# Substitutions in a minibinder against a Rhizobium S1-C subfamily serine protease

The binder covers the edge of a β-strand, the neighbouring strand and the end of a short helix on an S1-C subfamily serine protease from Rhizobium. The target sequence may represent only one domain of the protein. None of the binders described here has been made or assayed, and all structures and binding effects are computed.

Target sequence: MVSDAPVAEPAAPRTIHIARGPLADAEMANSPDGPGARVVVVAEGSVAAQAGLQPDDVIVALDQQPVTDVGQLLSILVKEHARALITVVRNGHRLFVAADVQTQ

Starting design, a minibinder of 78 residues: SPYRFLGVILDEETLKIRFRDNRRGKDRELRAPSREAREIVKALKKFAKYLPEDYRRFAERLAEFIEAALKPLEKYLQ

Backbone model:
Amino acid sequence: MVSDAPVAEPAAPRTIHIARGPLADAEMANSPDGPGARVVVVAEGSVAAQAGLQPDDVIVALDQQPVTDVGQLLSILVKEHARALITVVRNGHRLFVAADVQTQ
Amino acid sequence: SPYRFLGVILDEETLKIRFRDNRRGKDRELRAPSREAREIVKALKKFAKYLPEDYRRFAERLAEFIEAALKPLEKYLQ
Repeated sequence: MVSDAPVAEPAAPRTIHIARGPLADAEMANSPDGPGARVVVVAEGSVAAQAGLQPDDVIVALDQQPVTDVGQLLSILVKEHARALITVVRNGHRLFVAADVQTQ
Repeated sequence: SPYRFLGVILDEETLKIRFRDNRRGKDRELRAPSREAREIVKALKKFAKYLPEDYRRFAERLAEFIEAALKPLEKYLQ
């Protein structure tokens, strides 16, 4: 059944820019539908983009540490990472993205 | 170095391997069924020593990253 009234689009979520590490130059927001940090932007040419991370991915763990929101993700990212195992929910499916931050 | 390892993506169905082919100037992606991932790791570890050094490093790095992704997934693969 299709509603005749338009569904108002929510305002774009405020995003947090990631300055460095395996998610450098990504923009993140809290997941609207449950726990996790949602990828809003993945900069072209970034480590994350090259490893296959995509917009709308929801990060739920990094190096097997749970990620419930952007704040928790930031706390994990405070430390230096040469590589990262990113657990993602994409299109309702769990997948693991292993990114190499230090490349030749 | 002919290849720069970029990363792997592993889920219940598919292993994807992403790398930069420096000679062609392109990022590339290889795919395999996830059920083959453990055998791929074994083959990489077994045969890496027969590769020229730059290819050996790539193979070892790849095996390391596939293995790291397999650890949390193995409950689902049986």

The binder's first strand pairs with the target's strand from Phe96 to Asp100. Its second helix lies across target Arg83, Leu85 and Phe96, while its second strand meets target Gln50 to Gly52. Each mutant is built on, and compared with, the best design so far, called the working design.

## Asp11 to Val

Binder Asp11, in the loop after the first strand, rests against target Leu95. When binding is assessed for the Val mutant, it is predicted to be far weaker, and the starting design stays. Valine still meets Leu95, although binder Arg4 leaves target Thr103. These contacts hardly explain so large a loss; aspartate may help to shape the loop.

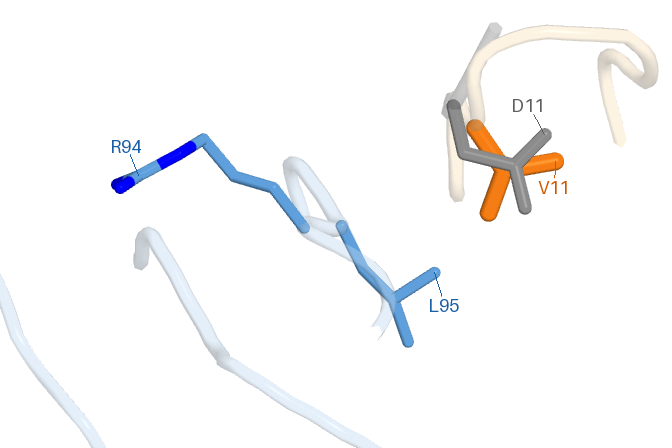
Asp11 to Val near target Arg94 and Leu95, with the old side chain in gray, the new one in orange and target residues in blue. These views use one predicted model apiece and draw its polar contacts as dashes; the text goes by what most predictions agree on, which may be fewer bonds.

## Leu6 to Tyr

Binder Leu6, in the first strand, lies against target Gln50 and makes a backbone hydrogen bond with Asp100. Modelled in complex, the Tyr mutant appears a much weaker binder and is discarded. Tyrosine keeps Gln50 but loses the hydrogen bond, and the binder's contacts from Arg4 to Thr103, Ile9 to Leu95 and Arg18 to Ala51 disappear. The ring is probably too bulky for the strand to seat properly.

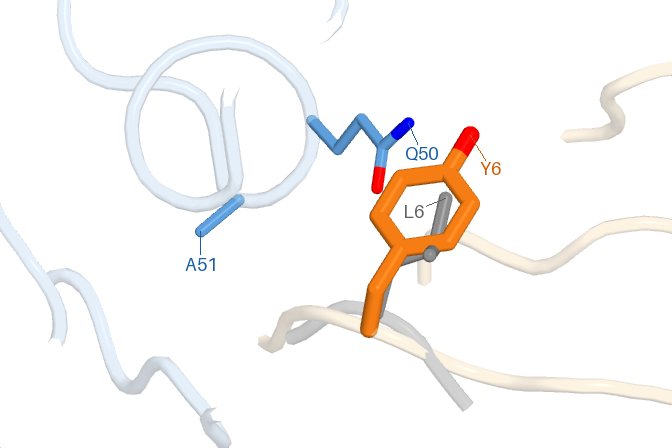
Leu6 to Tyr, with target Gln50 and Ala51.

## Val8 to Phe

Binder Val8, midway along the first strand, pairs through its backbone with target Ala98. With Phe here, interaction is predicted to be strongly disfavoured, so valine stays. The mutant yields no reliable bound arrangement from which to read contacts. A plausible inference is that the ring cannot fit where the strands meet.

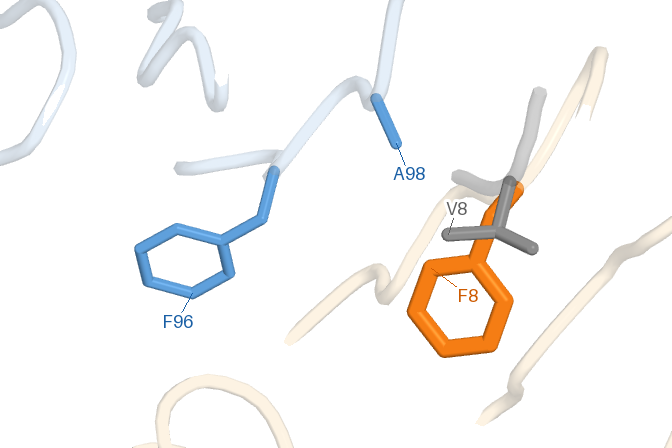
Val8 to Phe, with target Phe96 and Ala98.

## Asp27 to Glu

Binder Asp27, in the third strand, only grazes target Gln50. Its substitution by Glu is a predicted upgrade to binding, and this mutant becomes the working design. Glutamate settles against Gln50. Since the charge is unchanged, the gain probably comes from the reach of an extra methylene group.

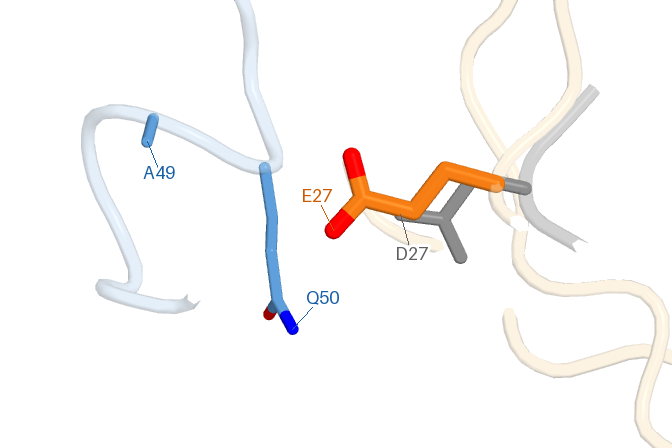
Asp27 to Glu, with target Ala49 and Gln50.

## Arg4 to Lys

Binder Arg4, early in the first strand, lies against target Gln104. The Lys mutant is predicted to bind less strongly than the working design and is not kept. Lysine merely brushes Gln102 and Gln104. Positive charge alone seems insufficient, and a flat, hydrogen-bonding end group may suit this polar tail of the target better.

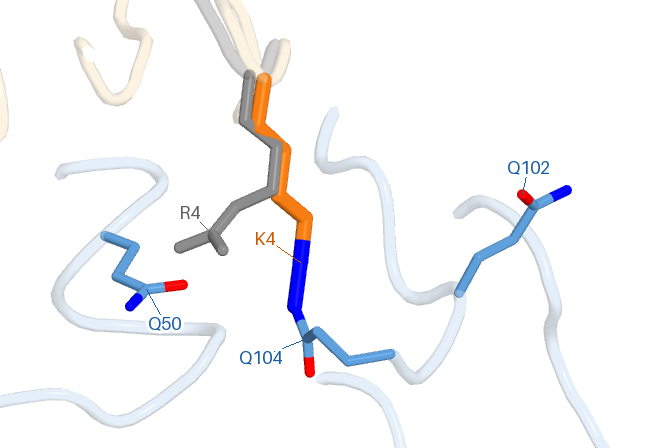
Arg4 to Lys, with target Gln50, Gln102 and Gln104.

## Leu6 to Pro

Proline now replaces binder Leu6, which contacts target Gln50 and bonds to the Asp100 backbone. The modelled mutant is seemingly a far weaker binder and is set aside. Pro6 makes only glancing contact with Ala98 and Asp100. Binder Arg4 gains a hydrogen bond to Gln50 and contact with Gln102, but Arg18 no longer lies against Gln50 and Ala51, nor Glu27 against Gln50. Proline lacks an amide hydrogen and fits strands poorly, so, like tyrosine, it probably disturbs the pairing.

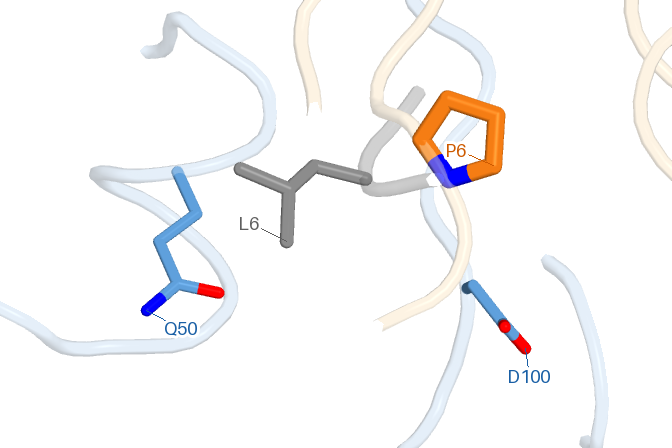
Leu6 to Pro, with target Gln50 and Asp100.

## Leu10 to Ile

Binder Leu10 ends the first strand with a backbone hydrogen bond to target Phe96. With Ile, interaction is expected to be favoured, and the substitution joins the working design. The bond persists, and binder Tyr76 now meets Phe96. Isoleucine branches at its β-carbon, a shape that favours strands and may steady this end of the pairing.

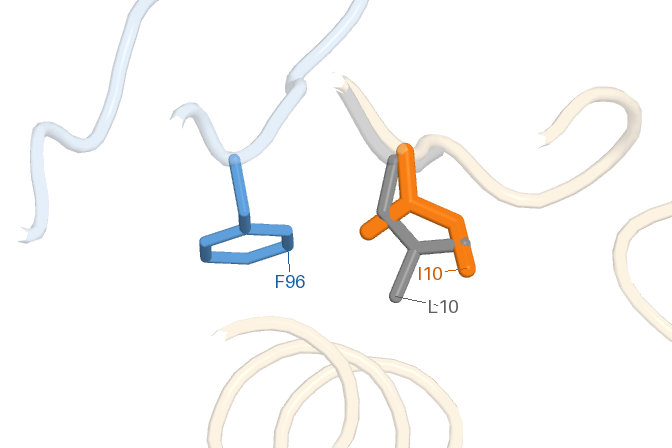
Leu10 to Ile, with target Phe96.

## Val8 to Leu

Leucine replaces binder Val8, the backbone partner of target Ala98. This substitution amounts to a large predicted downgrade and is dropped. Leu8 keeps the bond and presses on Ala98, while binder Ile10 gains contact with Phe96 and Pro72 with Gln64. However, the Leu6 bond to Asp100 is lost, as are the contacts of Arg18 with Gly52 and Glu27 with Gln50. Taken with the Phe mutant, this suggests that anything larger than valine shifts the binder out of place.

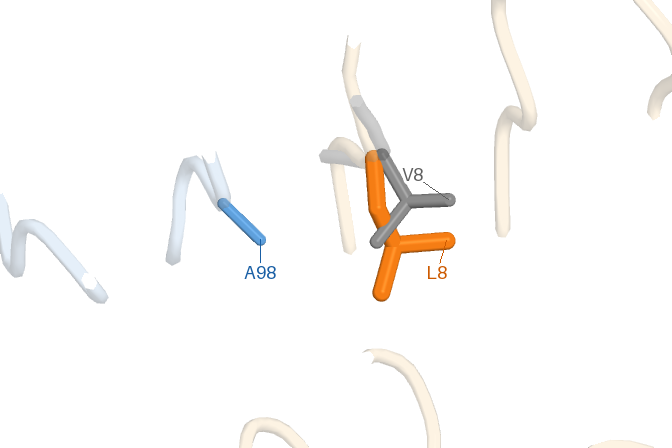
Val8 to Leu, with target Ala98.

## Ile66 to Thr and Pro72 to Ala

Both positions are in the binder's second helix, where Ile66 has no lasting target contact and Pro72 sits on target Leu85 and Phe96. The double mutant is predicted to bind more strongly and becomes the working design. Thr66 remains off the interface, Ala72 keeps proline's partners, and binder Ala68 eases away from Arg83. The contacts do not explain the gain. Removing proline may regularise the helix, but neither substitution can be credited alone.

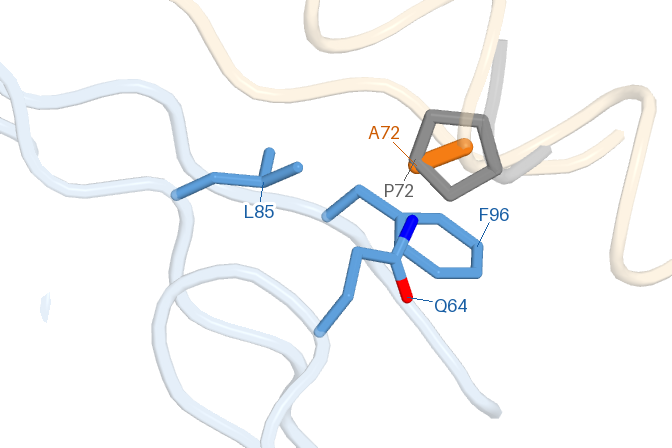
Pro72 to Ala, with target Gln64, Leu85 and Phe96.

## Glu27 to Leu and Ala68 to Asp

Binder Glu27 contacts target Gln50, while Ala68, in the second helix, scarcely reaches Arg83 and Leu85. In the modelled complex this mutant seems about as good a binder, so the working design stands. Leu27 still meets Gln50, and Asp68 forms a salt bridge with Arg83. Binder Ile10 gains contact with Phe96, Ala72 leaves Leu85, and Arg18 trades its packing against Gln50 for a hydrogen bond to the Ala49 backbone. Gains and losses may cancel.

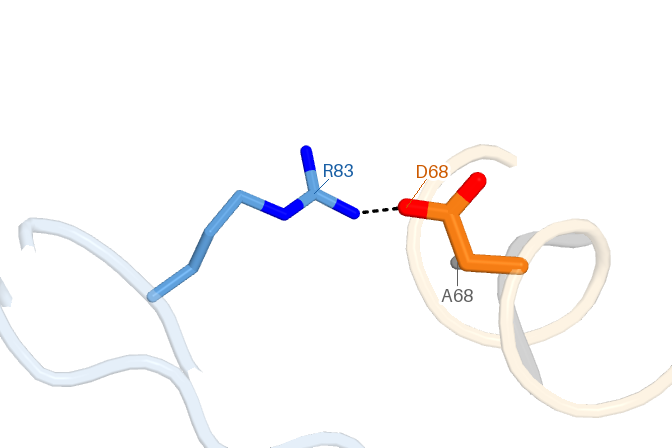
Ala68 to Asp in the double mutant, with target Arg83.

## Ala68 to Asp

Here binder Ala68, at the fringe of target Arg83 and Leu85, is substituted alone. Interaction is predicted to be essentially unaffected, and alanine is retained. The Arg83 salt bridge forms again, as does the contact of binder Ile10 with Phe96. An exposed ion pair may barely repay the cost of shedding water. By comparison, Leu27 in the preceding mutant also looks roughly neutral, suggesting that position 27 needs reach more than charge.

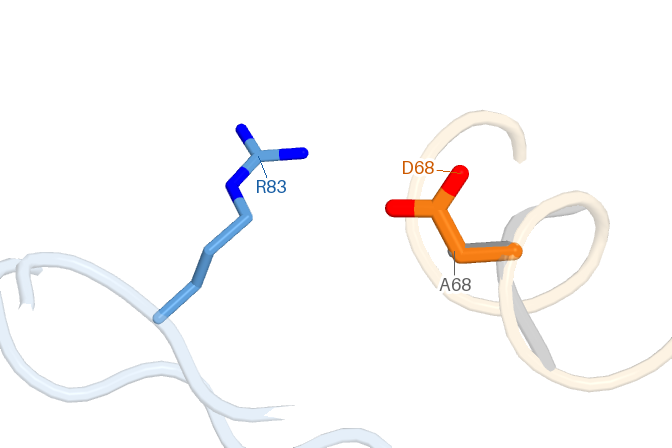
Ala68 to Asp alone, with target Arg83.

## Arg4 to Gln

Glutamine replaces binder Arg4, which rests on target Gln104. The substitution is best regarded as neutral for predicted binding and is not carried forward. Gln4 lies against Thr103 instead. Charge thus appears dispensable: arginine and glutamine, unlike lysine, both end in a flat polar group and find firm contact with the target's tail.

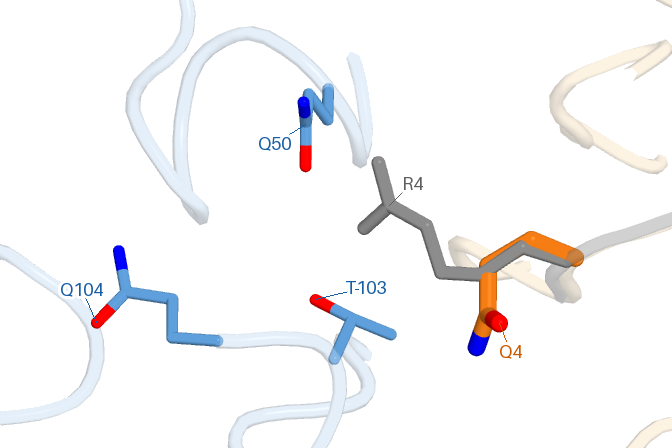
Arg4 to Gln, with target Gln50, Thr103 and Gln104.

## Ile9 to Glu and Ile10 to Leu

In the binder's first strand, Ile9 covers target Gly52, Leu95 and Val97, and Ile10 pairs with Phe96. Binding of the double mutant is computed to be weaker, so both isoleucines stay. Glu9 keeps Leu95 and Val97 and forms a salt bridge with Arg90, but loses Gly52, and binder Lys16 comes near the like-charged Arg90. Leu10 retains the backbone bond. A carboxylate may suit this nonpolar patch poorly, but the return to the less favoured Leu10 could itself explain the loss.

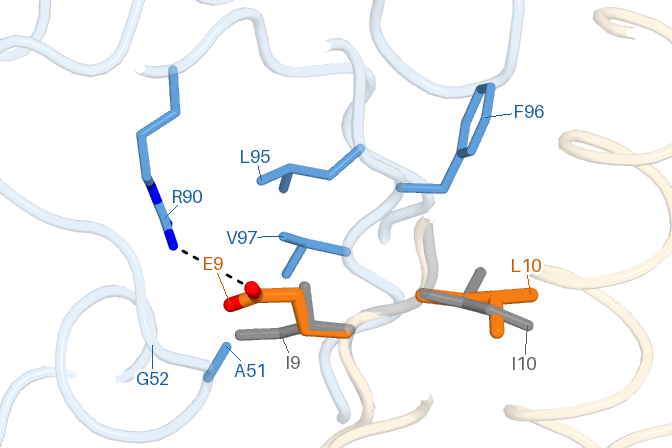
Ile9 to Glu and Ile10 to Leu, with target Gly52, Arg90, Leu95, Phe96 and Val97.

## Phe65 to His

Binder Phe65, in the second helix, spans target Arg83, Ala98, Ala99 and Asp100. The His mutant appears, as modelled, little different as a binder and is not adopted. Histidine keeps these partners except Ala99. Binder Glu27 gains a hydrogen bond to Gln50 and Ile10 meets Phe96, while Leu6 loses its Asp100 bond, Arg18 leaves Gly52 and Ala72 leaves Leu85. Either flat ring seems adequate on this partly polar surface.

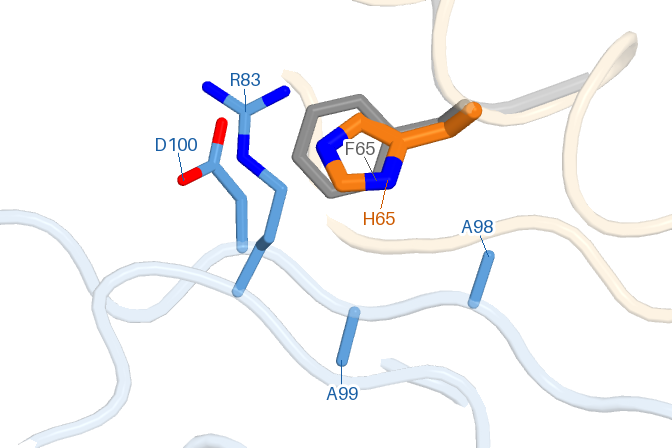
Phe65 to His, with target Arg83, Ala98, Ala99 and Asp100.

## Arg61 to Asn and Ala68 to Trp

In the binder's second helix, Arg61 forms a salt bridge with target Asp100, and Ala68 lightly touches Arg83 and Leu85. With both substitutions, interaction is expected to be largely unchanged, and neither is kept. Asn61 only skims Asp100, whereas Trp68 spreads over Arg83, Ala84 and Leu85. Binder Ile10 gains Phe96 and Ala72 loses Leu85. The new packing may offset the lost bridge, or both may matter little.

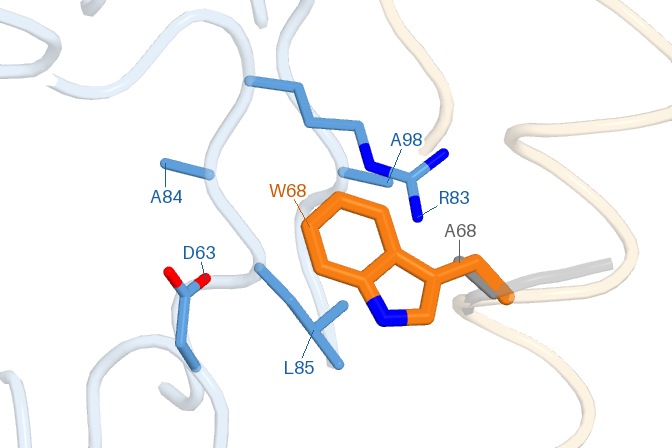
Ala68 to Trp in the double mutant, with target Asp63, Arg83, Ala84, Leu85 and Ala98.

## Ile10 to Val

Valine replaces binder Ile10, whose backbone pairs with target Phe96. The substitution counts as neutral for predicted binding, and isoleucine remains. The hydrogen bond is preserved. That valine matches isoleucine, while leucine falls short, supports the inference that β-branching matters here more than size.

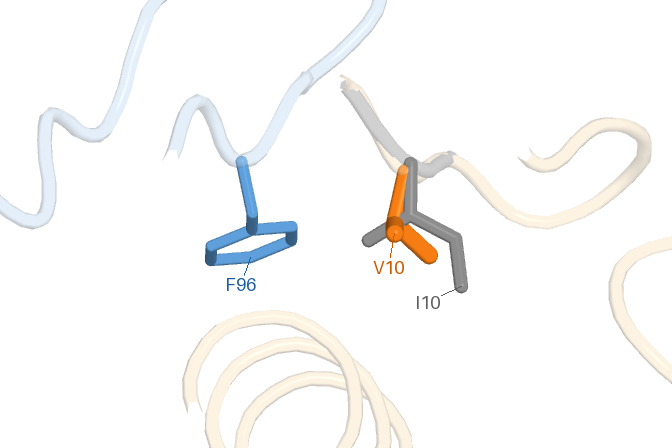
Ile10 to Val, with target Phe96.

## Arg57 to Leu

Binder Arg57, in the second helix, leans on target Gln104. The Leu mutant is predicted to bind about as strongly as the working design, which is retained. Leucine makes no persistent target contact, so this peripheral interaction probably contributes little.

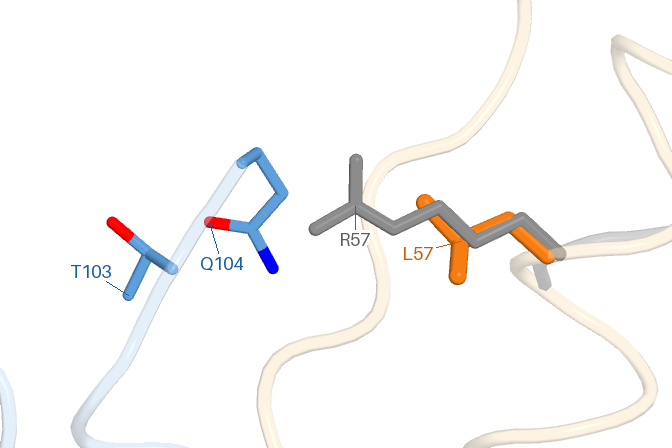
Arg57 to Leu, with target Thr103 and Gln104.

## The final design and the target's preferences

The best design carries Leu10 to Ile, Asp27 to Glu, Ile66 to Thr and Pro72 to Ala. It is predicted to bind far better than the starting design, through a confidently modelled interface.

Final sequence: SPYRFLGVIIDEETLKIRFRDNRRGKERELRAPSREAREIVKALKKFAKYLPEDYRRFAERLAEFTEAALKALEKYLQ

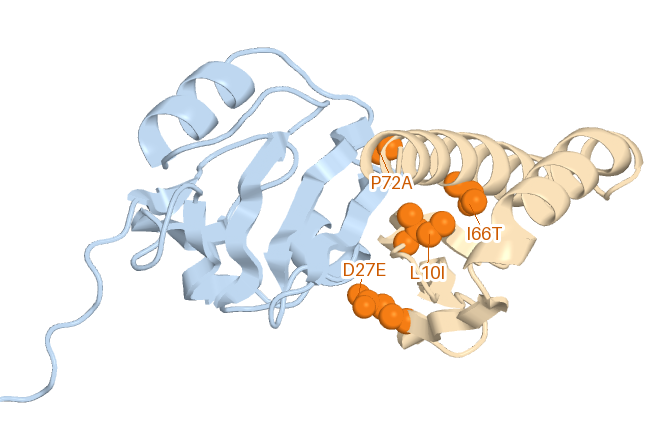
The whole final complex, with the target in pale blue, the binder in pale orange and side chains that differ from the start as orange spheres.

Above all, the predictions favour an undisturbed binder strand, with positions 6, 8 and 10 paired to target Asp100, Ala98 and Phe96. They favour Leu at 6, a compact Val at 8 and a β-branched residue at 10. Ile9 covers the nonpolar patch at target Leu95 and Val97, though its role was never isolated. Around the strand, the binder is best served by Asp at 11, Arg or Gln at 4, and a side chain at 27 long enough to join Arg18 against target Gln50.

The binder's second helix is more permissive. Phe or His serves at 65, and Ala72, favoured together with Thr66, joins Leu73 and Tyr76 on target Phe96. An added salt bridge to target Arg83 brings no predicted gain. The substitutions to avoid are Tyr or Pro at 6, larger side chains at 8, Val at 11, Lys at 4, and Glu9 combined with Leu10.